Researcher: The target is a bacterial DUF523 domain-containing protein, with this sequence: MEKILISACLVGDKVRYDGRSNYTPLIKQLMEKYELIPFCPEVEGGLLVPRNPSEQKNHKVFDNKGKEVTAYFEKGAELAYNICLYLNIRIAILKERSPSCGVHQVYDGSFSGKLVNGMGVTAKYLKQKGVAVFNEEEILSLLNQ

The starting minibinder is: RKKTVRELEADLRRLERRARRRLNREDREDFERNLDVANTLIRTYKRRGPLTAAEMRLLRSINRELIRQYRELVAR

This is the structural model for those sequences.
Amino acid sequence: MEKILISACLVGDKVRYDGRSNYTPLIKQLMEKYELIPFCPEVEGGLLVPRNPSEQKNHKVFDNKGKEVTAYFEKGAELAYNICLYLNIRIAILKERSPSCGVHQVYDGSFSGKLVNGMGVTAKYLKQKGVAVFNEEEILSLLNQ
Amino acid sequence: RKKTVRELEADLRRLERRARRRLNREDREDFERNLDVANTLIRTYKRRGPLTAAEMRLLRSINRELIRQYRELVAR
């Protein structure tokens, strides 16, 4: 069965900055076709749960207290790719709007709820390395292939 | 009998301590990459509980590779 990387919060892991998850109801259908490998780039890159929320700005990542946390995000992206490489994972399903995992949109760095077109640090890195990246809104399209 | 994740973790910590005294910069990158992946799987186990079969196979495979890498360092 083909393996896919999936943002850990989408399978119910409580790894959000606030300690919650982002469970998606399509997980059971995905598991009928794929072996899911959950991963949270922020936690694996060294950030705690709970933690201050973060947003991207000017190719860096800052938390809402002004602390730069870019290196944690970059470490998480590298680890995500290493997992993909070692497990021969070619597809990742990533949480939209996340500063790590956003596929089409991220917050703009103002902590005001404003979205811009852009990619999370992990999503961008995986795409650059040849991994096909999708957000949770695109799962139905993936299932119909 | 196959080792548990915690037994593999203990083995990994012993190996890591021994290897740090011997790694040059080139050997260090590959060893540390493998170590980072193993540590990620161990943290996943501690957070989520049992690893998937694929994750468990990877953890065992990486543990064997780290041992092989260390033996190559010692043999130089």

Modeller: All the structures and binding effects we discuss are computed, not measured.

Researcher: The first mutant changes the binder with Thr40→Asp in helix 2, plus Glu55→Gln and Leu58→Ile in helix 3. What is the predicted consequence?

Modeller: The starting design has no reliable placement on the target, so the old residues have no known partners. Predicted binding is reduced. The mutant's placement is also uncertain, and no single change can be blamed.

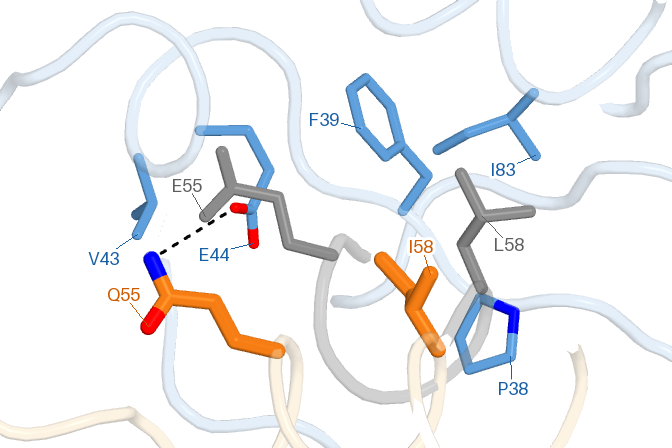
Binder Leu58→Ile and Glu55→Gln near target Pro38, Phe39 and Glu44, with the old binder overlaid on the new pose, old side chains gray, new ones orange and target residues blue. Each close-up shows one of several predicted models, with close polar atoms joined by dashes; some don't hold up in repeat predictions, and the text doesn't count them.

Researcher: Is Arg33→Ile, in the starting binder's helix 2, harmful or helpful?

Modeller: Harmful, the predictions say. A long, positive side chain becomes a branched hydrophobic one, but neither has dependable contacts to explain the loss.

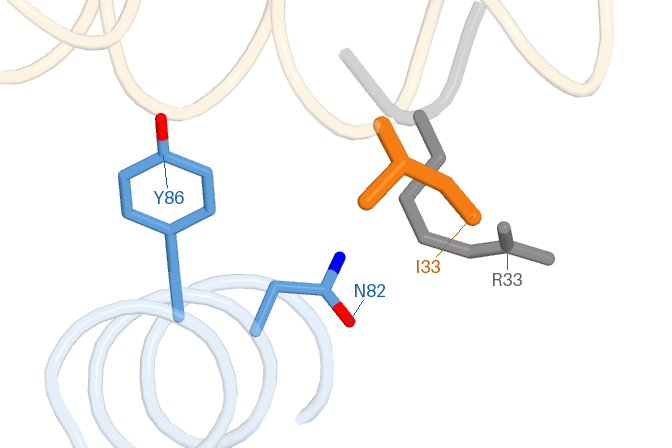
Binder Arg33→Ile with target Asn82 and Tyr86.

Researcher: What does Asp36→Trp, a turn along that helix, do to affinity?

Modeller: It lowers the predicted affinity. Tryptophan offers a large surface for burial, yet the binder still finds no definite site.

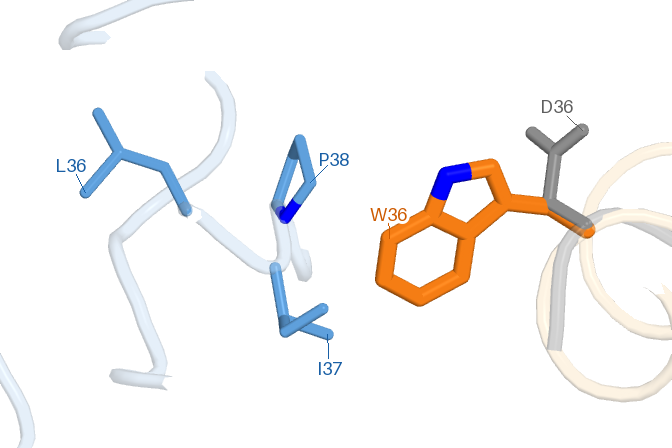
Binder Asp36→Trp with target Leu36, Ile37 and Pro38, the old binder overlaid on the new pose.

Researcher: Is binding better after Asp36→Leu, Thr40→Ser and Arg48→Lys, all in helix 2?

Modeller: No, it is predicted to be worse. The docking stays unresolved, and the effects of these changes can't be separated.

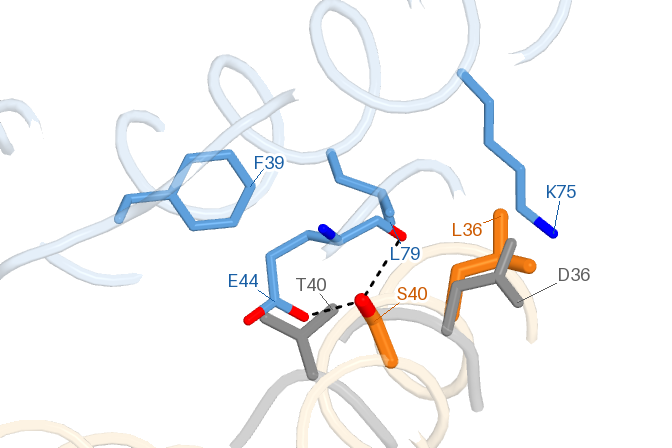
Binder Thr40→Ser and Asp36→Leu with target Phe39, Glu44, Lys75 and Leu79.

Researcher: Sum up the effect of reversing a charge with Asp36→Arg.

Modeller: Weaker computed binding, again without a credible pose. Aromatic and positive replacements both lose here, for no visible structural reason.

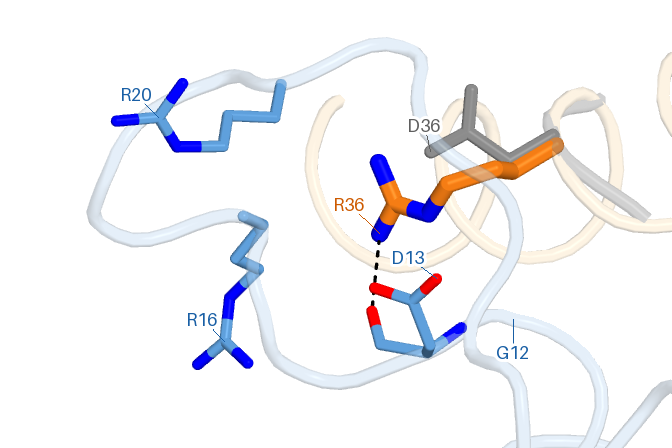
Binder Asp36→Arg with target Asp13, Arg16 and Arg20, the old binder overlaid on the new pose.

Researcher: Does Arg33→Lys help or hurt?

Modeller: Neither; it is predicted to be roughly neutral and isn't kept. Lysine retains the charge that isoleucine removes, which may matter, though no trustworthy contacts support that.

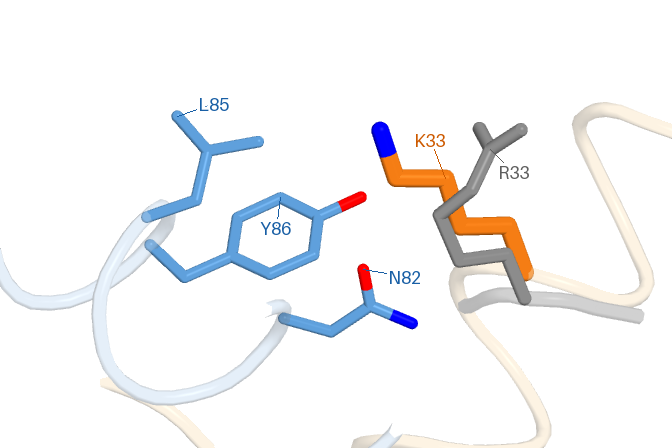
Binder Arg33→Lys with target Asn82, Leu85 and Tyr86.

Researcher: What happens to affinity with Val37→Tyr in helix 2, and Ala54→Asn and Glu55→Trp in helix 3?

Modeller: Modelled affinity falls. Each new side chain is larger, but with the placement in doubt I can't point to a clash.

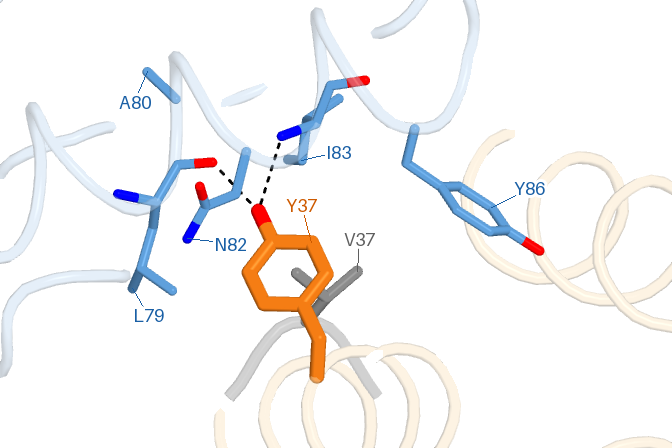
Binder Val37→Tyr with target Leu79, Asn82, Ile83 and Tyr86.

Researcher: Do Asp36→Glu, Thr40→Lys and Arg43→Leu together improve binding?

Modeller: No, the prediction worsens. They redistribute charge along one face of helix 2 without giving it a clear partner.

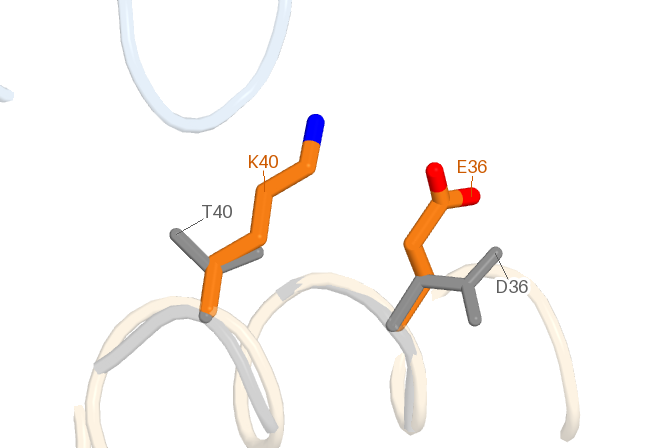
Binder Thr40→Lys and Asp36→Glu, the old binder overlaid on the new pose, with no target residue near enough to draw.

Researcher: How does Thr44→Asp, further along that face, affect binding?

Modeller: Expected binding drops. Aspartate is costly to bury and a poor helix former, but with no settled pose these are only possible reasons.

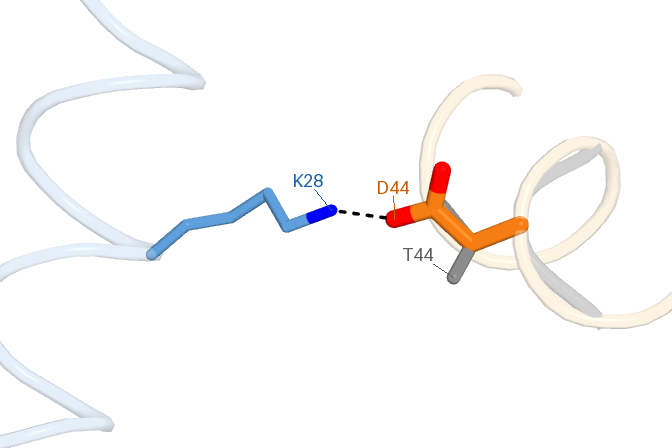
Binder Thr44→Asp with target Lys28, the old binder overlaid on the new pose.

Researcher: Is Asn34→Tyr, also in helix 2, a help or a hindrance?

Modeller: A predicted hindrance. The added ring brings no reliable docking, so the cause is unclear.

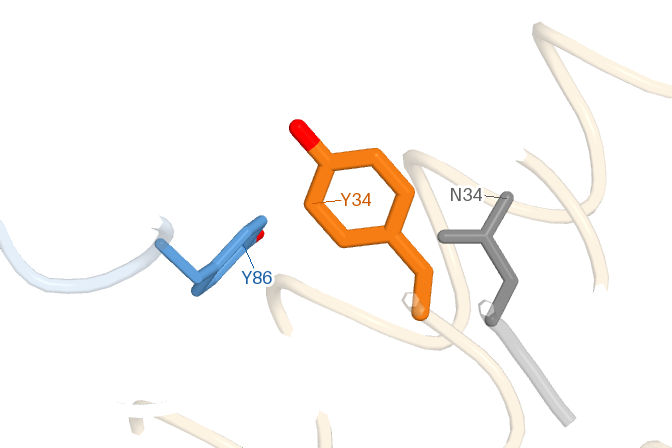
Binder Asn34→Tyr with target Tyr86.

Researcher: What does Arg48→Lys do to affinity on its own?

Modeller: It reduces it in the prediction. Lysine keeps the charge but has fewer ways to hydrogen-bond, although the uncertain pose can't tell us whether that matters. The starting sequence remains the best design so far.

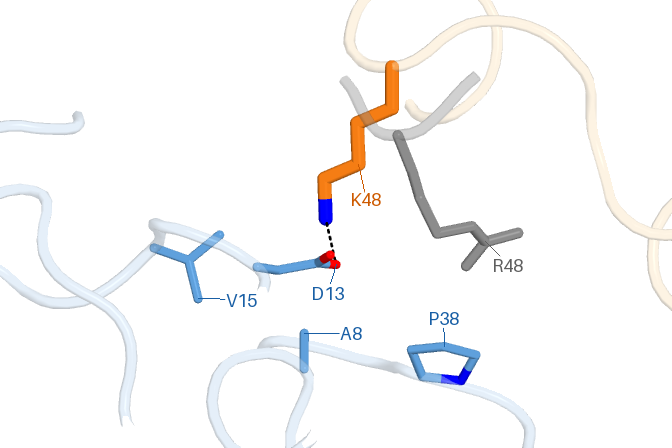
Binder Arg48→Lys with target Asp13, Val15 and Pro38.

Researcher: Leu58, in helix 3, has no established partner. Is binding better after Leu58→Gln?

Modeller: Yes, predicted binding is far better, and this becomes the best design so far. The binder now takes a definite pose, with Gln58 just grazing the target's Lys3, Glu35, Ile37 and Leu87. A polar, uncharged side chain may suit that mix of charged and hydrophobic neighbours, but such light contact doesn't explain so large a gain.

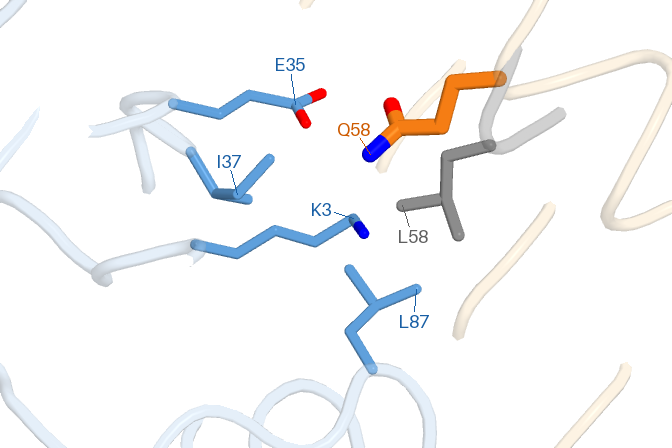
Binder Leu58→Gln with target Lys3, Glu35, Ile37 and Leu87, the old binder overlaid on the new pose.

Researcher: On that design, take Leu41→Tyr, Gln58→Arg and Ile62→Leu. Besides those Gln58 contacts, Leu41 in helix 2 brushes target Ile37 and Leu87, and Ile62 in helix 3 rests against target Tyr86. What is the consequence?

Modeller: Predicted binding is greatly reduced, so the mutant is dropped. Arg58 forms a salt bridge with target Glu35 but presses against the target's Lys3, which is also positive. Tyr41 only skims target Ile37, while Leu62 still meets Tyr86.

Elsewhere, binder Arg43, Arg47 and Gln69 gain contacts with target Glu44, Val15 and Tyr86 respectively. But binder Val37 loses its packing against target Asn82, and binder Thr44 and Tyr45 lose theirs against target Pro38. Charge repulsion or a displaced helix 2 could outweigh the gains, though no change is isolated.

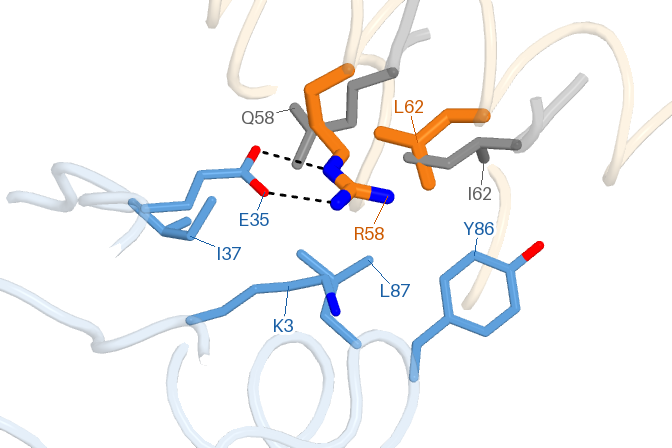
Binder Gln58→Arg and Ile62→Leu with target Lys3, Glu35, Ile37, Tyr86 and Leu87.

Researcher: In the best design so far, Gln69 in helix 3 only just reaches target Tyr86. Is Gln69→Glu harmful or helpful?

Modeller: Helpful in the prediction, and it is carried forward. Glu69 lies against Tyr86 and hydrogen-bonds to it, while binder Asp36 now packs against target Leu79. A carboxylate is a strong acceptor for a tyrosine hydroxyl, which plausibly accounts for the gain.

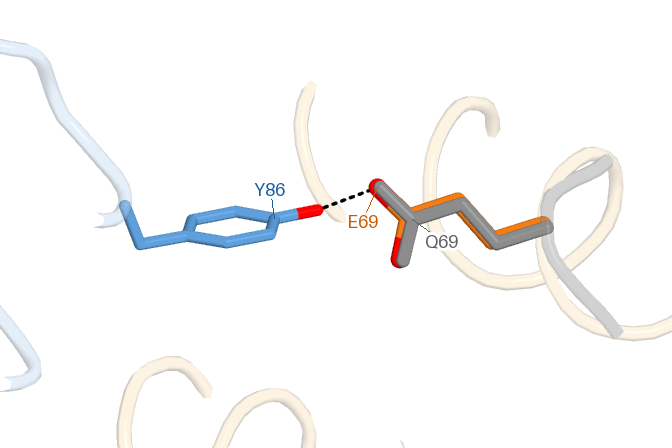
Binder Gln69→Glu with target Tyr86.

Researcher: The binder's Asn34 leans on that same tyrosine. What does Asn34→Asp do to affinity?

Modeller: It leaves predicted affinity about the same, so Asn34 stays. Aspartate has a similar shape and keeps the packing, suggesting that this contact depends little on charge.

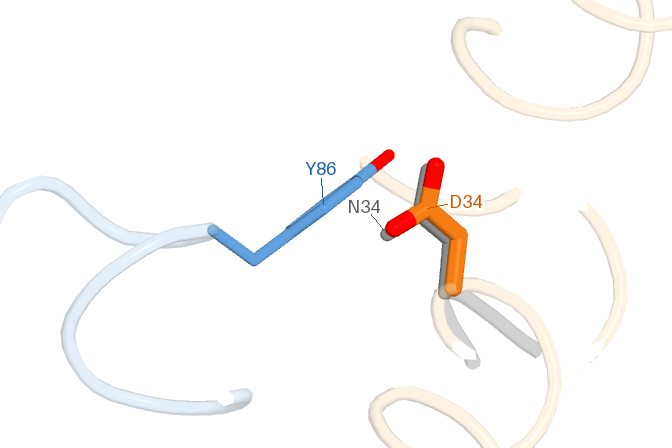
Binder Asn34→Asp with target Tyr86.

Researcher: Consider Asp36→Ser, Thr44→Ile and Gln58→Leu. At this point binder Asp36 sits against target Leu79, Thr44 against target Pro38, and Gln58 hydrogen-bonds to target Glu35. Is binding better or not?

Modeller: Better, as modelled, and all three changes are kept. Ile44 covers the target's Pro38, Phe39 and Glu44. Ser36 lightly touches target Leu79 and Asn82, and Leu58 trades the hydrogen bond for packing against target Leu87. Binder Arg33 also settles against target Asn82.

Wider hydrophobic contact and the removal of a charge beside Leu79 may both contribute, but no change can take the credit alone. Leu58 is the starting residue, so the pose evidently doesn't require glutamine there.

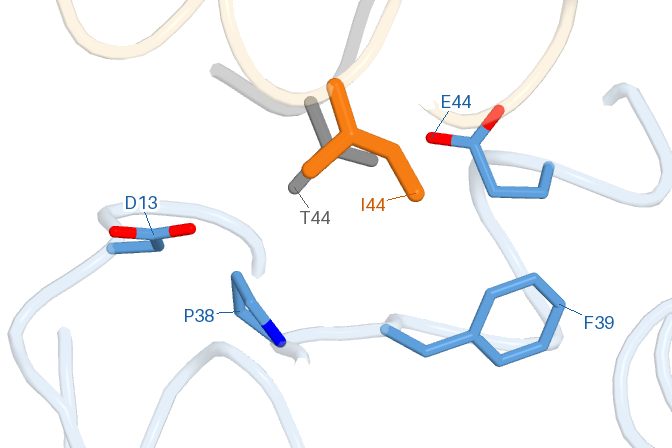
Binder Thr44→Ile with target Asp13, Pro38, Phe39 and Glu44.

Researcher: Which design is best overall?

Modeller: That mutant, which differs from the start by Asp36→Ser, Thr44→Ile and Gln69→Glu. It has a confidently modelled interface and far better predicted binding. Its sequence is: RKKTVRELEADLRRLERRARRRLNREDREDFERNLSVANTLIRIYKRRGPLTAAEMRLLRSINRELIREYRELVAR

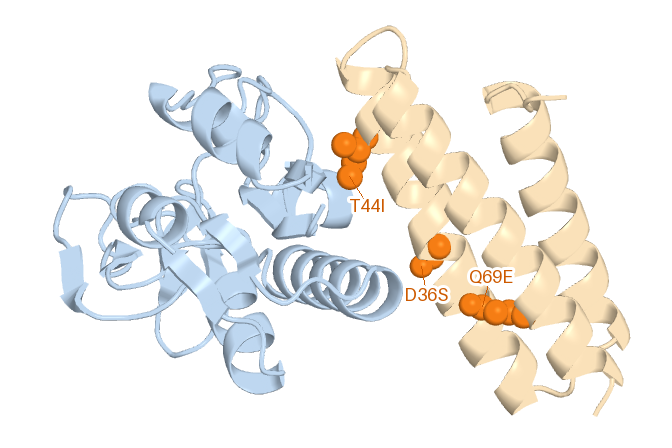
The whole final complex, with the target pale blue, the binder pale orange and side chains that differ from the start as orange spheres.

Researcher: What does this target want from a binder?

Modeller: The predictions favor hydrophobic packing from helices 2 and 3, bordered by polar contacts. Binder Val37 fits against target Asn82, Ile83 and Tyr86, and binder Leu58 and Ile62 cover target Leu87. Binder Ile44 and Tyr45 cover target Pro38. Target Tyr86 also draws in binder Asn34 and Ile62, and favors an acceptor such as glutamate at binder position 69.

The target's acidic residues pair with arginines: binder Arg43 and Arg47 form salt bridges with Glu44, which binder Thr40 also touches, and binder Arg48 forms one with Asp13. Many of these positions are never varied alone, so their roles rest on the modelled structure.

As for what to avoid, the predictions disfavor the combination of Tyr41, Arg58 and Leu62, which puts a positive charge beside target Lys3. More tentatively, since these results come without a reliable pose, they disfavor isoleucine at binder position 33, tyrosine at 34, tryptophan or arginine at 36, aspartate at 44 and lysine at 48.